Designing a nanobody against a muconolactone isomerase domain protein

The target is a muconolactone isomerase domain-containing protein from Intrasporangiaceae, or possibly one domain of it: MKVLAISSNIGDTSALLADEAAEVDDLVRRGIALQVLVKADWSGAALLLEVPDLETARATVVALPIAAHGLTRFELTPVVEVPTPGSGDAGRAAEPRGHAG

The starting binder is a nanobody (VHH) of 118 residues: QVKLEESGGGLVQAGGSLRLSCAASGRTSSLVNVGWFRQTPGKERELVAAILLSVGSTHYADSVKGRFTISRDNAKSTVYLQMNSLKPEDTAVYYCAAGEKPFYFDYWGPGTQVTVSS

Backbone model:
């Protein structure tokens, strides 16, 4: 199932940003995070997760460094994809360490 | 290739001000963020301030909020750190860093020493 996970920071995340980025990259490499967005005001992020169930989505995000230190809260919303041109496996293949613009 | 070079470090009395500059050269069009880190001996580097280049939004560590200001000059590919109301605790090597993904810092300058005397 797909779950949209949106975080809202509630403390100073500065010391954990590098660790957070590394763990999110690992989720991308493992196919757990399908898309990663950051809020333009530095106040949080959005992850599109591919997981078996909502409990797995919650366990995944609370283990990330910022949430594990109590410095952010995630809202989890199960979602379904609406097919569009280029949806699904479309787009560039094989960017396991690619740079998102 | 991106190269970063800091300038503006030095010795200042507590309560004083310094302005650090970070000049970026090379393939700078791919950069999405720039940040300032600091490091004291025996400790890990800590993020002090950062800017997202596309929107100009800024982030500060709580320890410097209200005293430090990050800004940029797009015409010269230069990022600044204005440091006001300096404390001895701000004594560190300050590093400019930049990345091609949000919150990633792949390129680093050699660092500039800031020393705040009591």
């Amino acid at each position: 199932m797909k779950v949209l996970a949106i975080s809202s920071n509630i403390g100073d995340t500065s010391a954990l940003l590098a660790d957070e980025a590394a763990e999110v990259d690992d989720l991308v490499r493992r196919g757990i995070a399908l898309q990663v967005l950051v809020k333009a005001d530095w106040s949080g992020a959005a992850l599109l997760l591919e997981v078996p169930d909502l409990e797995t989505a919650r366990a995944t995000v609370v283990a990330l460094p910022i949430a594990a230190h109590g410095l952010t809260r995630f809202e989890l919303t199960p979602v379904v994809e609406v097919p569009t041109p280029g949806s699904g496996d479309a787009g560039r293949a094989a960017e396991p360490r690619g740079h998102a613009g | 290739q991106v190269k970063l070079e800091e300038s503006g470090g030095g010795l200042v009395q507590a309560g004083g001000s310094l302005r650090l500059s970070c000049a970026a050269s090379g393939r700078t069009s791919s950069l999405v963020n720039v940040g300032w880190f600091r490091q004291t001996p025996g400790k890990e580097r800590e993020l002090v301030a950062a800017i997202l280049l596309s929107v100009g939004s800024t982030h500060y560590a709580d320890s410097v909020k209200g005293r430090f200001t990050i800004s940029r000059d797009n015409a010269k590919s230069t990022v600044y750190l204005q440091m006001n109301s300096l404390k001895p605790e701000d004594t560190a090597v300050y590093y400019c860093a930049a990345g091609e993904k949000p919150f990633y810092f792949d390129y680093w300058g050699p660092g500039t020493q800031v020393t705040v005397s009591s």

The site on the target spans helical residues Leu17, Ala18, Ala21, Ala22 and Asp25, strand residues Val38 and Gly44, and loops running from Asp12 to Ser14 and from Lys39 to Trp42. The binder meets it with two binding loops, CDR2 and CDR3, and part of its framework. Numbering is sequential along each chain and follows no antibody scheme.

Every structure and binding effect described here is a computational prediction, not a measurement. Each round alters the best binder so far, called the parent, and is judged against it.

Round 1 changes phenylalanine 103 to asparagine in CDR3, where the ring rests against target Val38 and Trp42. With this substitution, predicted binding weakens. The variant cannot be placed on the target with confidence, probably because a small polar amide is a poor partner for two hydrophobic side chains. The parent stays.

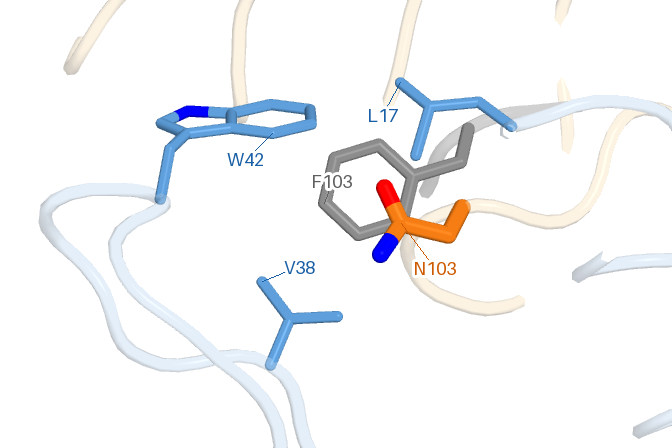
Phenylalanine 103 to asparagine near target Leu17, Val38 and Trp42, with the old side chain gray, the new one orange and target residues blue. Each close-up shows one of several predicted models, with close polar atoms joined by dashes; the text counts only contacts that most of the models share.

Round 2 changes lysine 101 to glutamate and phenylalanine 103 to leucine, both in CDR3. The lysine forms a salt bridge with target Asp25, while the phenylalanine touches target Val38 and Trp42. The pair is predicted to be unfavorable for binding and is dropped. No reliable complex emerges. Glutamate may repel the aspartate and leucine may cover less surface, but the effects cannot be separated.

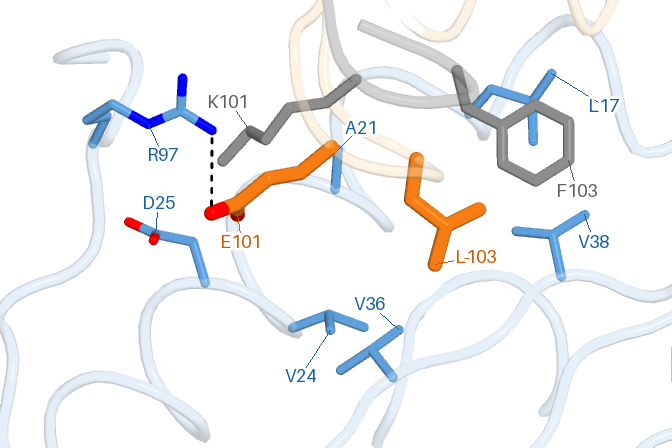
Lysine 101 to glutamate and phenylalanine 103 to leucine, with target residues including Leu17, Asp25 and Val38.

Round 3 changes isoleucine 51 to threonine in CDR2 and tyrosine 104 to phenylalanine in CDR3. The isoleucine only grazes target Trp42. The tyrosine lies against target Ala21 and Asp25, hydrogen bonding to the aspartate and to the alanine's backbone. Introducing both substitutions is expected to lower binding, so the parent stands. The variant's position is uncertain. Loss of the tyrosine hydroxyl is a plausible cause, though the threonine could also disturb the binder's own packing.

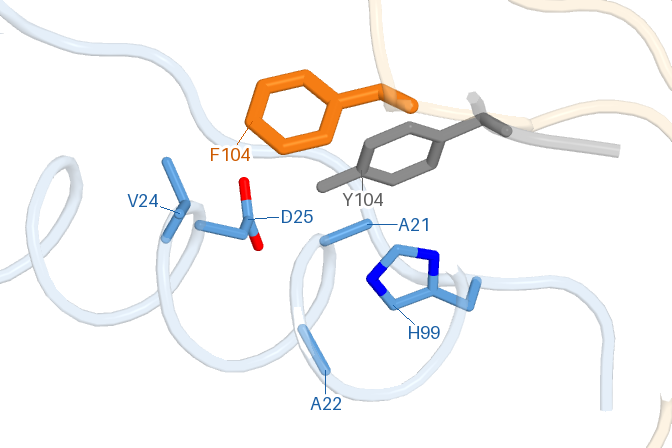
Tyrosine 104 to phenylalanine, with target residues including Ala21, Ala22 and Asp25.

Round 4 changes tyrosine 104 to leucine alone, replacing the ring that packs and hydrogen bonds at target Ala21 and Asp25. The leucine variant is modelled as a weaker binder than the parent and is set aside. It has no dependable bound structure, but the result suggests that a hydrophobic side chain alone does not satisfy this part of the helix.

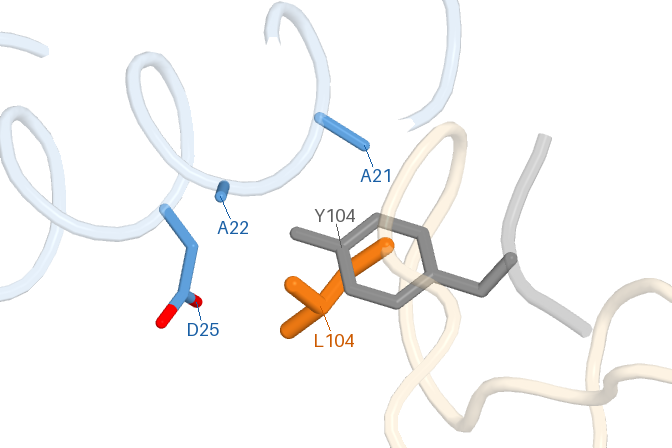
Tyrosine 104 to leucine beside target Ala21, Ala22 and Asp25.

Round 5 changes serine 57 to tyrosine in CDR2 and lysine 101 to histidine. The serine hydrogen bonds to the backbone of target Ala40 and, through both side chain and backbone, to target Trp42. The lysine pairs with target Asp25. Checked in silico, the combination looks like a downgrade and is not kept. No clear binding mode appears. Tyrosine may crowd the target loop, or the mostly neutral histidine may fail to replace the salt bridge.

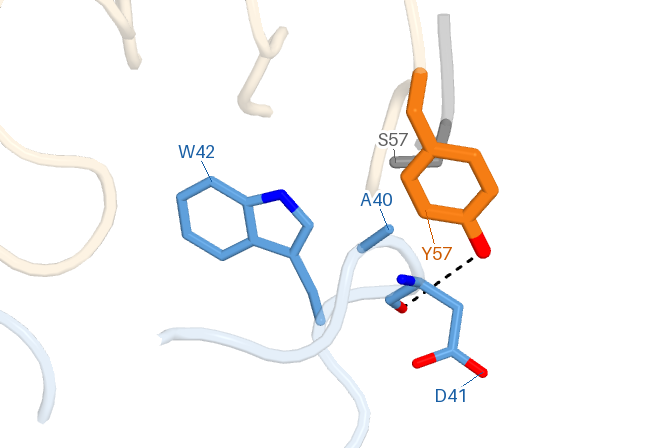
Serine 57 to tyrosine beside target Ala40, Asp41 and Trp42.

Round 6 changes leucine 52 to phenylalanine in CDR2, where the leucine leans on target Trp42. With this substitution, predicted binding improves greatly. The ring keeps that contact and also reaches target Val38 and Ala40, although binder Ser57 loses its side-chain hydrogen bond to the tryptophan. The broader hydrophobic contact probably outweighs that loss. This variant becomes the parent.

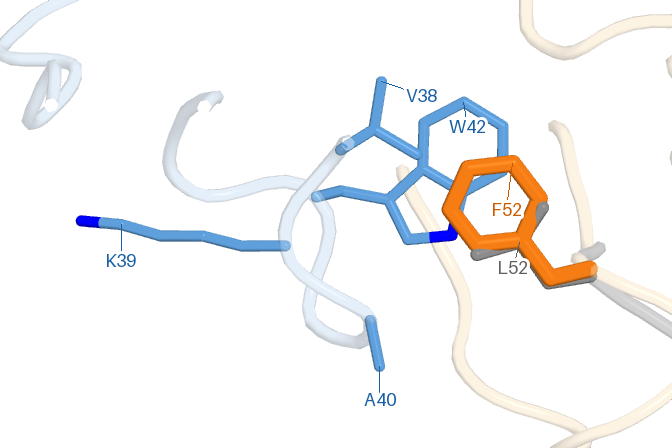
Leucine 52 to phenylalanine among target Val38, Lys39, Ala40 and Trp42.

Round 7 changes tyrosine 104 to leucine in the new parent, where the tyrosine still packs and hydrogen bonds at target Ala21 and Asp25. The substitution is computed to be strongly unfavorable for binding. Leucine touches the alanine but loses the hydrogen bonds and all contact with the aspartate. The helix therefore seems to suit a ring with a polar tip, and Tyr104 stays in the binder.

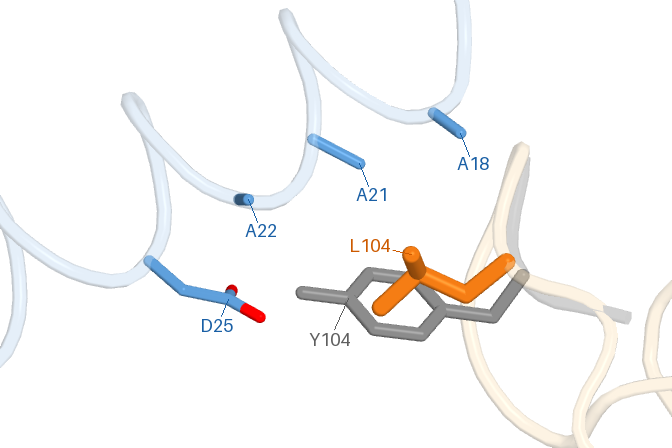
Tyrosine 104 to leucine beside target Ala18, Ala21, Ala22 and Asp25.

Round 8 changes histidine 59 to isoleucine in CDR2. The histidine hydrogen bonds to target Ser14 and sits against target Trp42. Introducing isoleucine is predicted to lower binding, and the parent is retained. The tryptophan contact survives, and binder Ser57 regains its side-chain hydrogen bond, but the bond to target Ser14 disappears. Histidine appears useful because it can both pack and hydrogen bond.

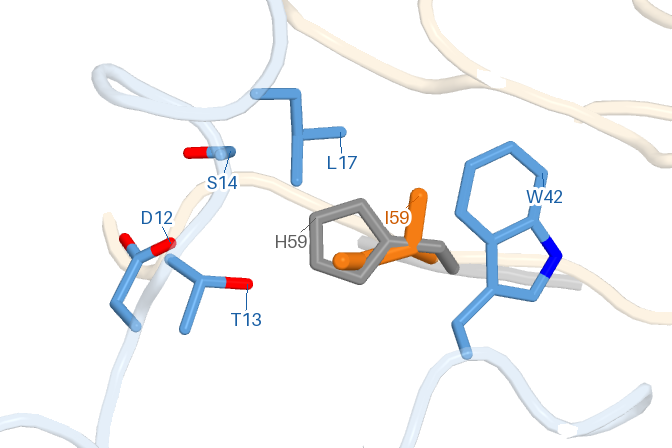
Histidine 59 to isoleucine, with target residues including Ser14, Leu17 and Trp42.

Round 9 changes lysine 101 to tyrosine, replacing the salt-bridge partner of target Asp25. The tyrosine variant is predicted to be a far weaker binder than the parent and is discarded. Its contacts cannot be assigned reliably. Because this substitution comes alone, it shows that the position matters, most likely through the positive charge that lysine brings to the aspartate.

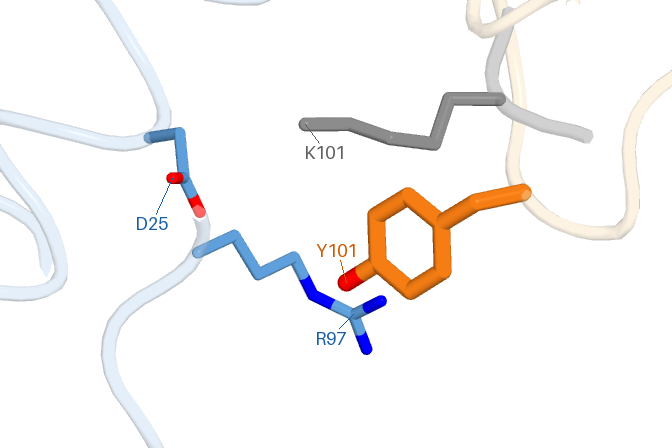
Lysine 101 to tyrosine near target Asp25 and Arg97.

Round 10 changes serine 57 to histidine and phenylalanine 103 to tyrosine. In this parent the serine bonds to the backbone of target Ala40 and uses its own backbone to bond to target Trp42. The phenylalanine touches target Leu17, Val38 and Trp42. Evaluated computationally, the pair looks like an upgrade.

Binder His57 preserves those hydrogen bonds and adds packing against target Ala40 and Asp41, while binder Tyr103 keeps the old ring's contacts. Binder Asn33, in CDR1, also comes to rest on target Trp42. The added packing may explain the gain, but neither substitution can be credited alone. Both join Phe52 in the new parent.

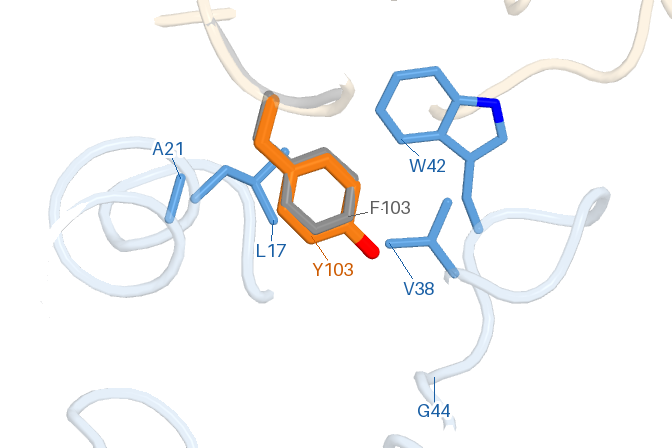
Phenylalanine 103 to tyrosine, with target residues including Leu17, Val38 and Trp42.

Round 11 changes serine 54 to glutamate at a CDR2 position with no consistent target contact. With this substitution, predicted binding holds about steady. The glutamate finds no lasting partner either, which probably explains why the added charge matters so little. The parent is unchanged.

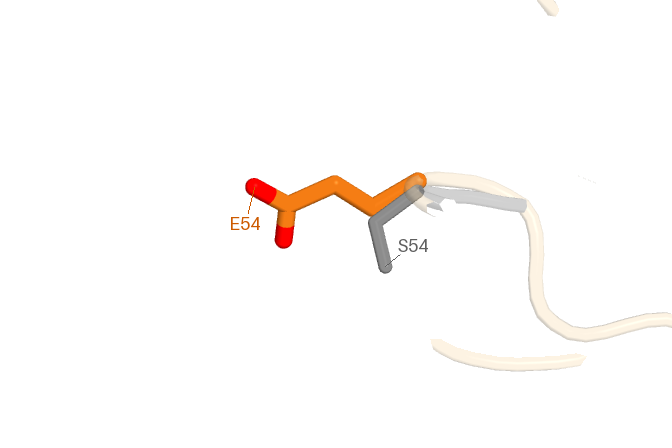
Serine 54 to glutamate, with no target residue close enough to be drawn.

Round 12 changes histidine 59 to leucine and tyrosine 103 to tryptophan. The histidine bonds to target Ser14 and touches target Trp42, and the tyrosine covers target Leu17, Val38 and Trp42. Together the substitutions are very unfavorable for modelled binding, and neither is kept. No trustworthy complex results. Leucine cannot supply the histidine's hydrogen bond and tryptophan may be too bulky, so either or both could be responsible.

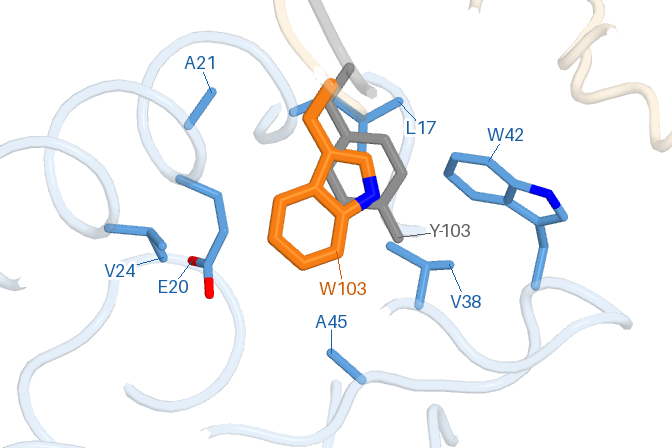
Tyrosine 103 to tryptophan, with target residues including Leu17, Ala21, Val38 and Trp42.

Round 13 changes phenylalanine 52 to tryptophan, at the ring that spans target Val38, Ala40 and Trp42. Introducing tryptophan is expected to reduce binding, so the phenylalanine stays. The larger ring keeps these contacts and adds a hydrogen bond to the alanine's backbone. However, binder Asn33 loses contact with target Trp42, and binder His57 with target Asp41. The extra bulk may displace its neighbors at a cost greater than the new bond repays.

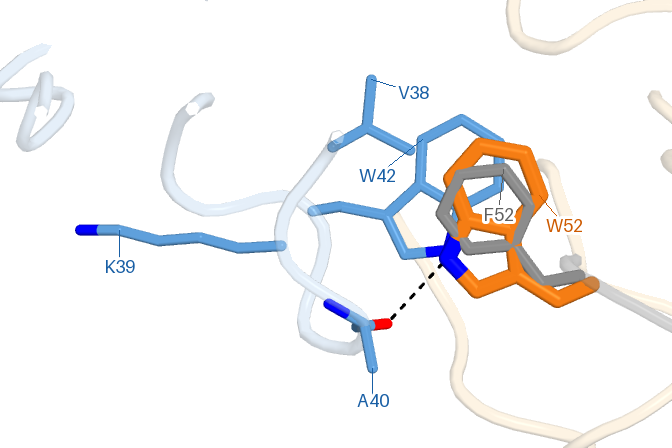
Phenylalanine 52 to tryptophan among target Val38, Lys39, Ala40 and Trp42.

Round 14 changes histidine 59 to threonine, replacing the side chain that bonds to target Ser14 and rests on target Trp42. The threonine variant is computed to bind much more weakly than the parent and is rejected. Like isoleucine, threonine keeps the tryptophan contact but misses the serine. Polarity alone seems insufficient, perhaps because the bond requires histidine's reach and geometry.

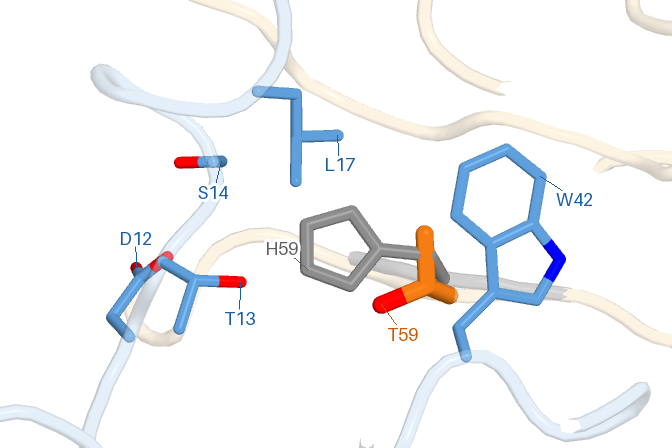
Histidine 59 to threonine, with target residues including Ser14, Leu17 and Trp42.

Round 15 changes threonine 58 to aspartate in CDR2 and tyrosine 104 to tryptophan. The threonine only brushes target Asp41 and Trp42, while the tyrosine now lies on target Ala21 and hydrogen bonds to target Asp25. Checked in silico, the pair looks like a large downgrade, and the parent stands. The bound arrangement is unresolved. The new aspartate might repel target Asp41, and tryptophan lacks the tyrosine hydroxyl, but neither effect is isolated.

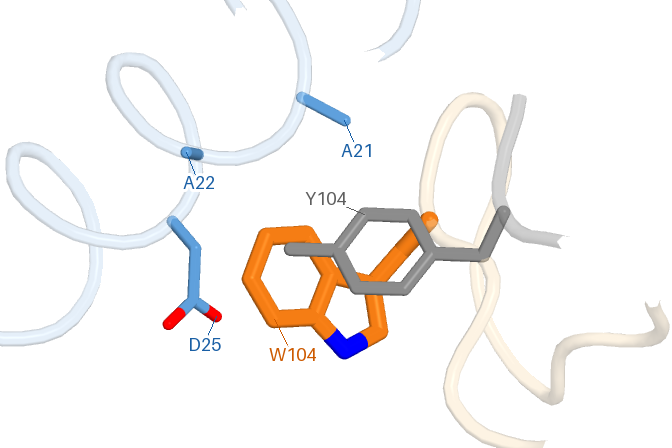
Tyrosine 104 to tryptophan beside target Ala21, Ala22 and Asp25.

Round 16 changes alanine 50 to isoleucine in CDR2 and lysine 101 to arginine. The alanine sits against target Trp42, and the lysine pairs with target Asp25. With these substitutions, predicted binding weakens sharply, and both are dropped. The variant has no well-defined position on the target. Isoleucine may crowd the tryptophan, though arginine, despite keeping the charge, could also fit poorly.

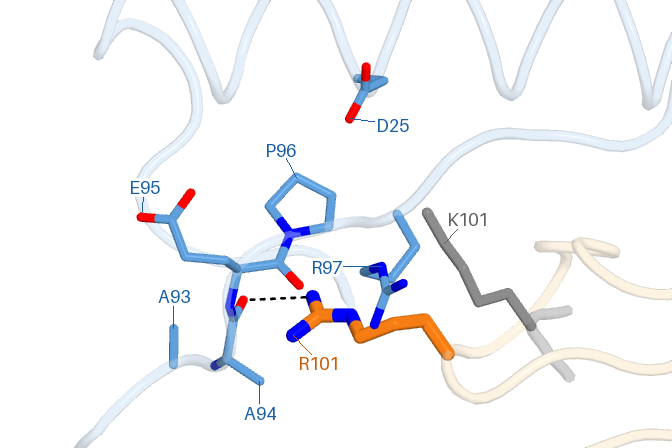
Lysine 101 to arginine, with target residues including Asp25, Glu95 and Arg97.

Round 17 changes phenylalanine 52 to leucine, restoring the starting residue where the ring contacts target Val38, Ala40 and Trp42. The reversion is predicted to be highly unfavorable for binding, and the parent is kept. No convincing complex is obtained. In agreement with round 6, the ring's wider coverage appears important, even with His57 and Tyr103 present in the binder.

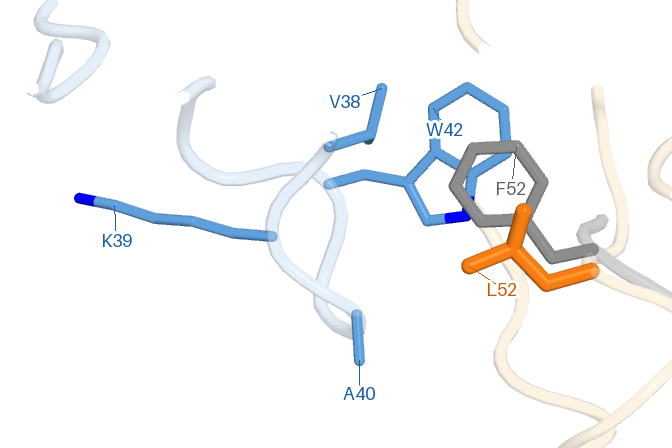
Phenylalanine 52 to leucine among target Val38, Lys39, Ala40 and Trp42.

The best design overall is the parent established in round 10: QVKLEESGGGLVQAGGSLRLSCAASGRTSSLVNVGWFRQTPGKERELVAAIFLSVGHTHYADSVKGRFTISRDNAKSTVYLQMNSLKPEDTAVYYCAAGEKPYYFDYWGPGTQVTVSS

It carries leucine 52 to phenylalanine, serine 57 to histidine and phenylalanine 103 to tyrosine. Its predicted binding is far better than that of the starting nanobody, and its interface is modelled with confidence.

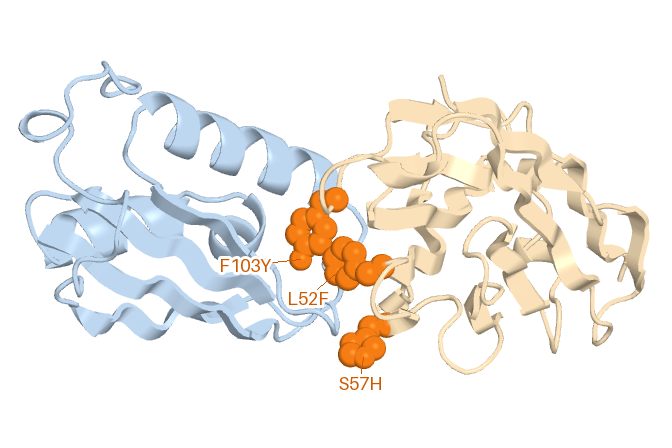
The whole final complex, with the target pale blue, the binder pale orange and the side chains that differ from the start as orange spheres.

The predictions favor a binder that surrounds target Trp42 and covers target Val38 with aromatic rings of moderate size. At binder position 52, phenylalanine does better than either leucine or tryptophan. Position 103 accommodates phenylalanine or tyrosine, and the tyrosine is favored in combination with a histidine at 57 that packs and hydrogen bonds along the target loop. Binder Asn33, Ala50 and Pro102 complete this patch, while framework Leu47 and Asp62 touch target Ser14 and Asp12, respectively, though none of these is tested alone.

Around that center, the predictions favor specific polar partners: binder His59 for target Ser14, and the charge of binder Lys101 and the hydroxyl-bearing ring of binder Tyr104 for target Asp25. Single substitutions argue against isoleucine or threonine at 59, tyrosine at 101, asparagine at 103 and leucine at 104. Added bulk at 50, 103 or 104 is also suspect, although that evidence comes only from paired substitutions. The favored design extends its packing over the target's hydrophobic patch while keeping these polar partners in place.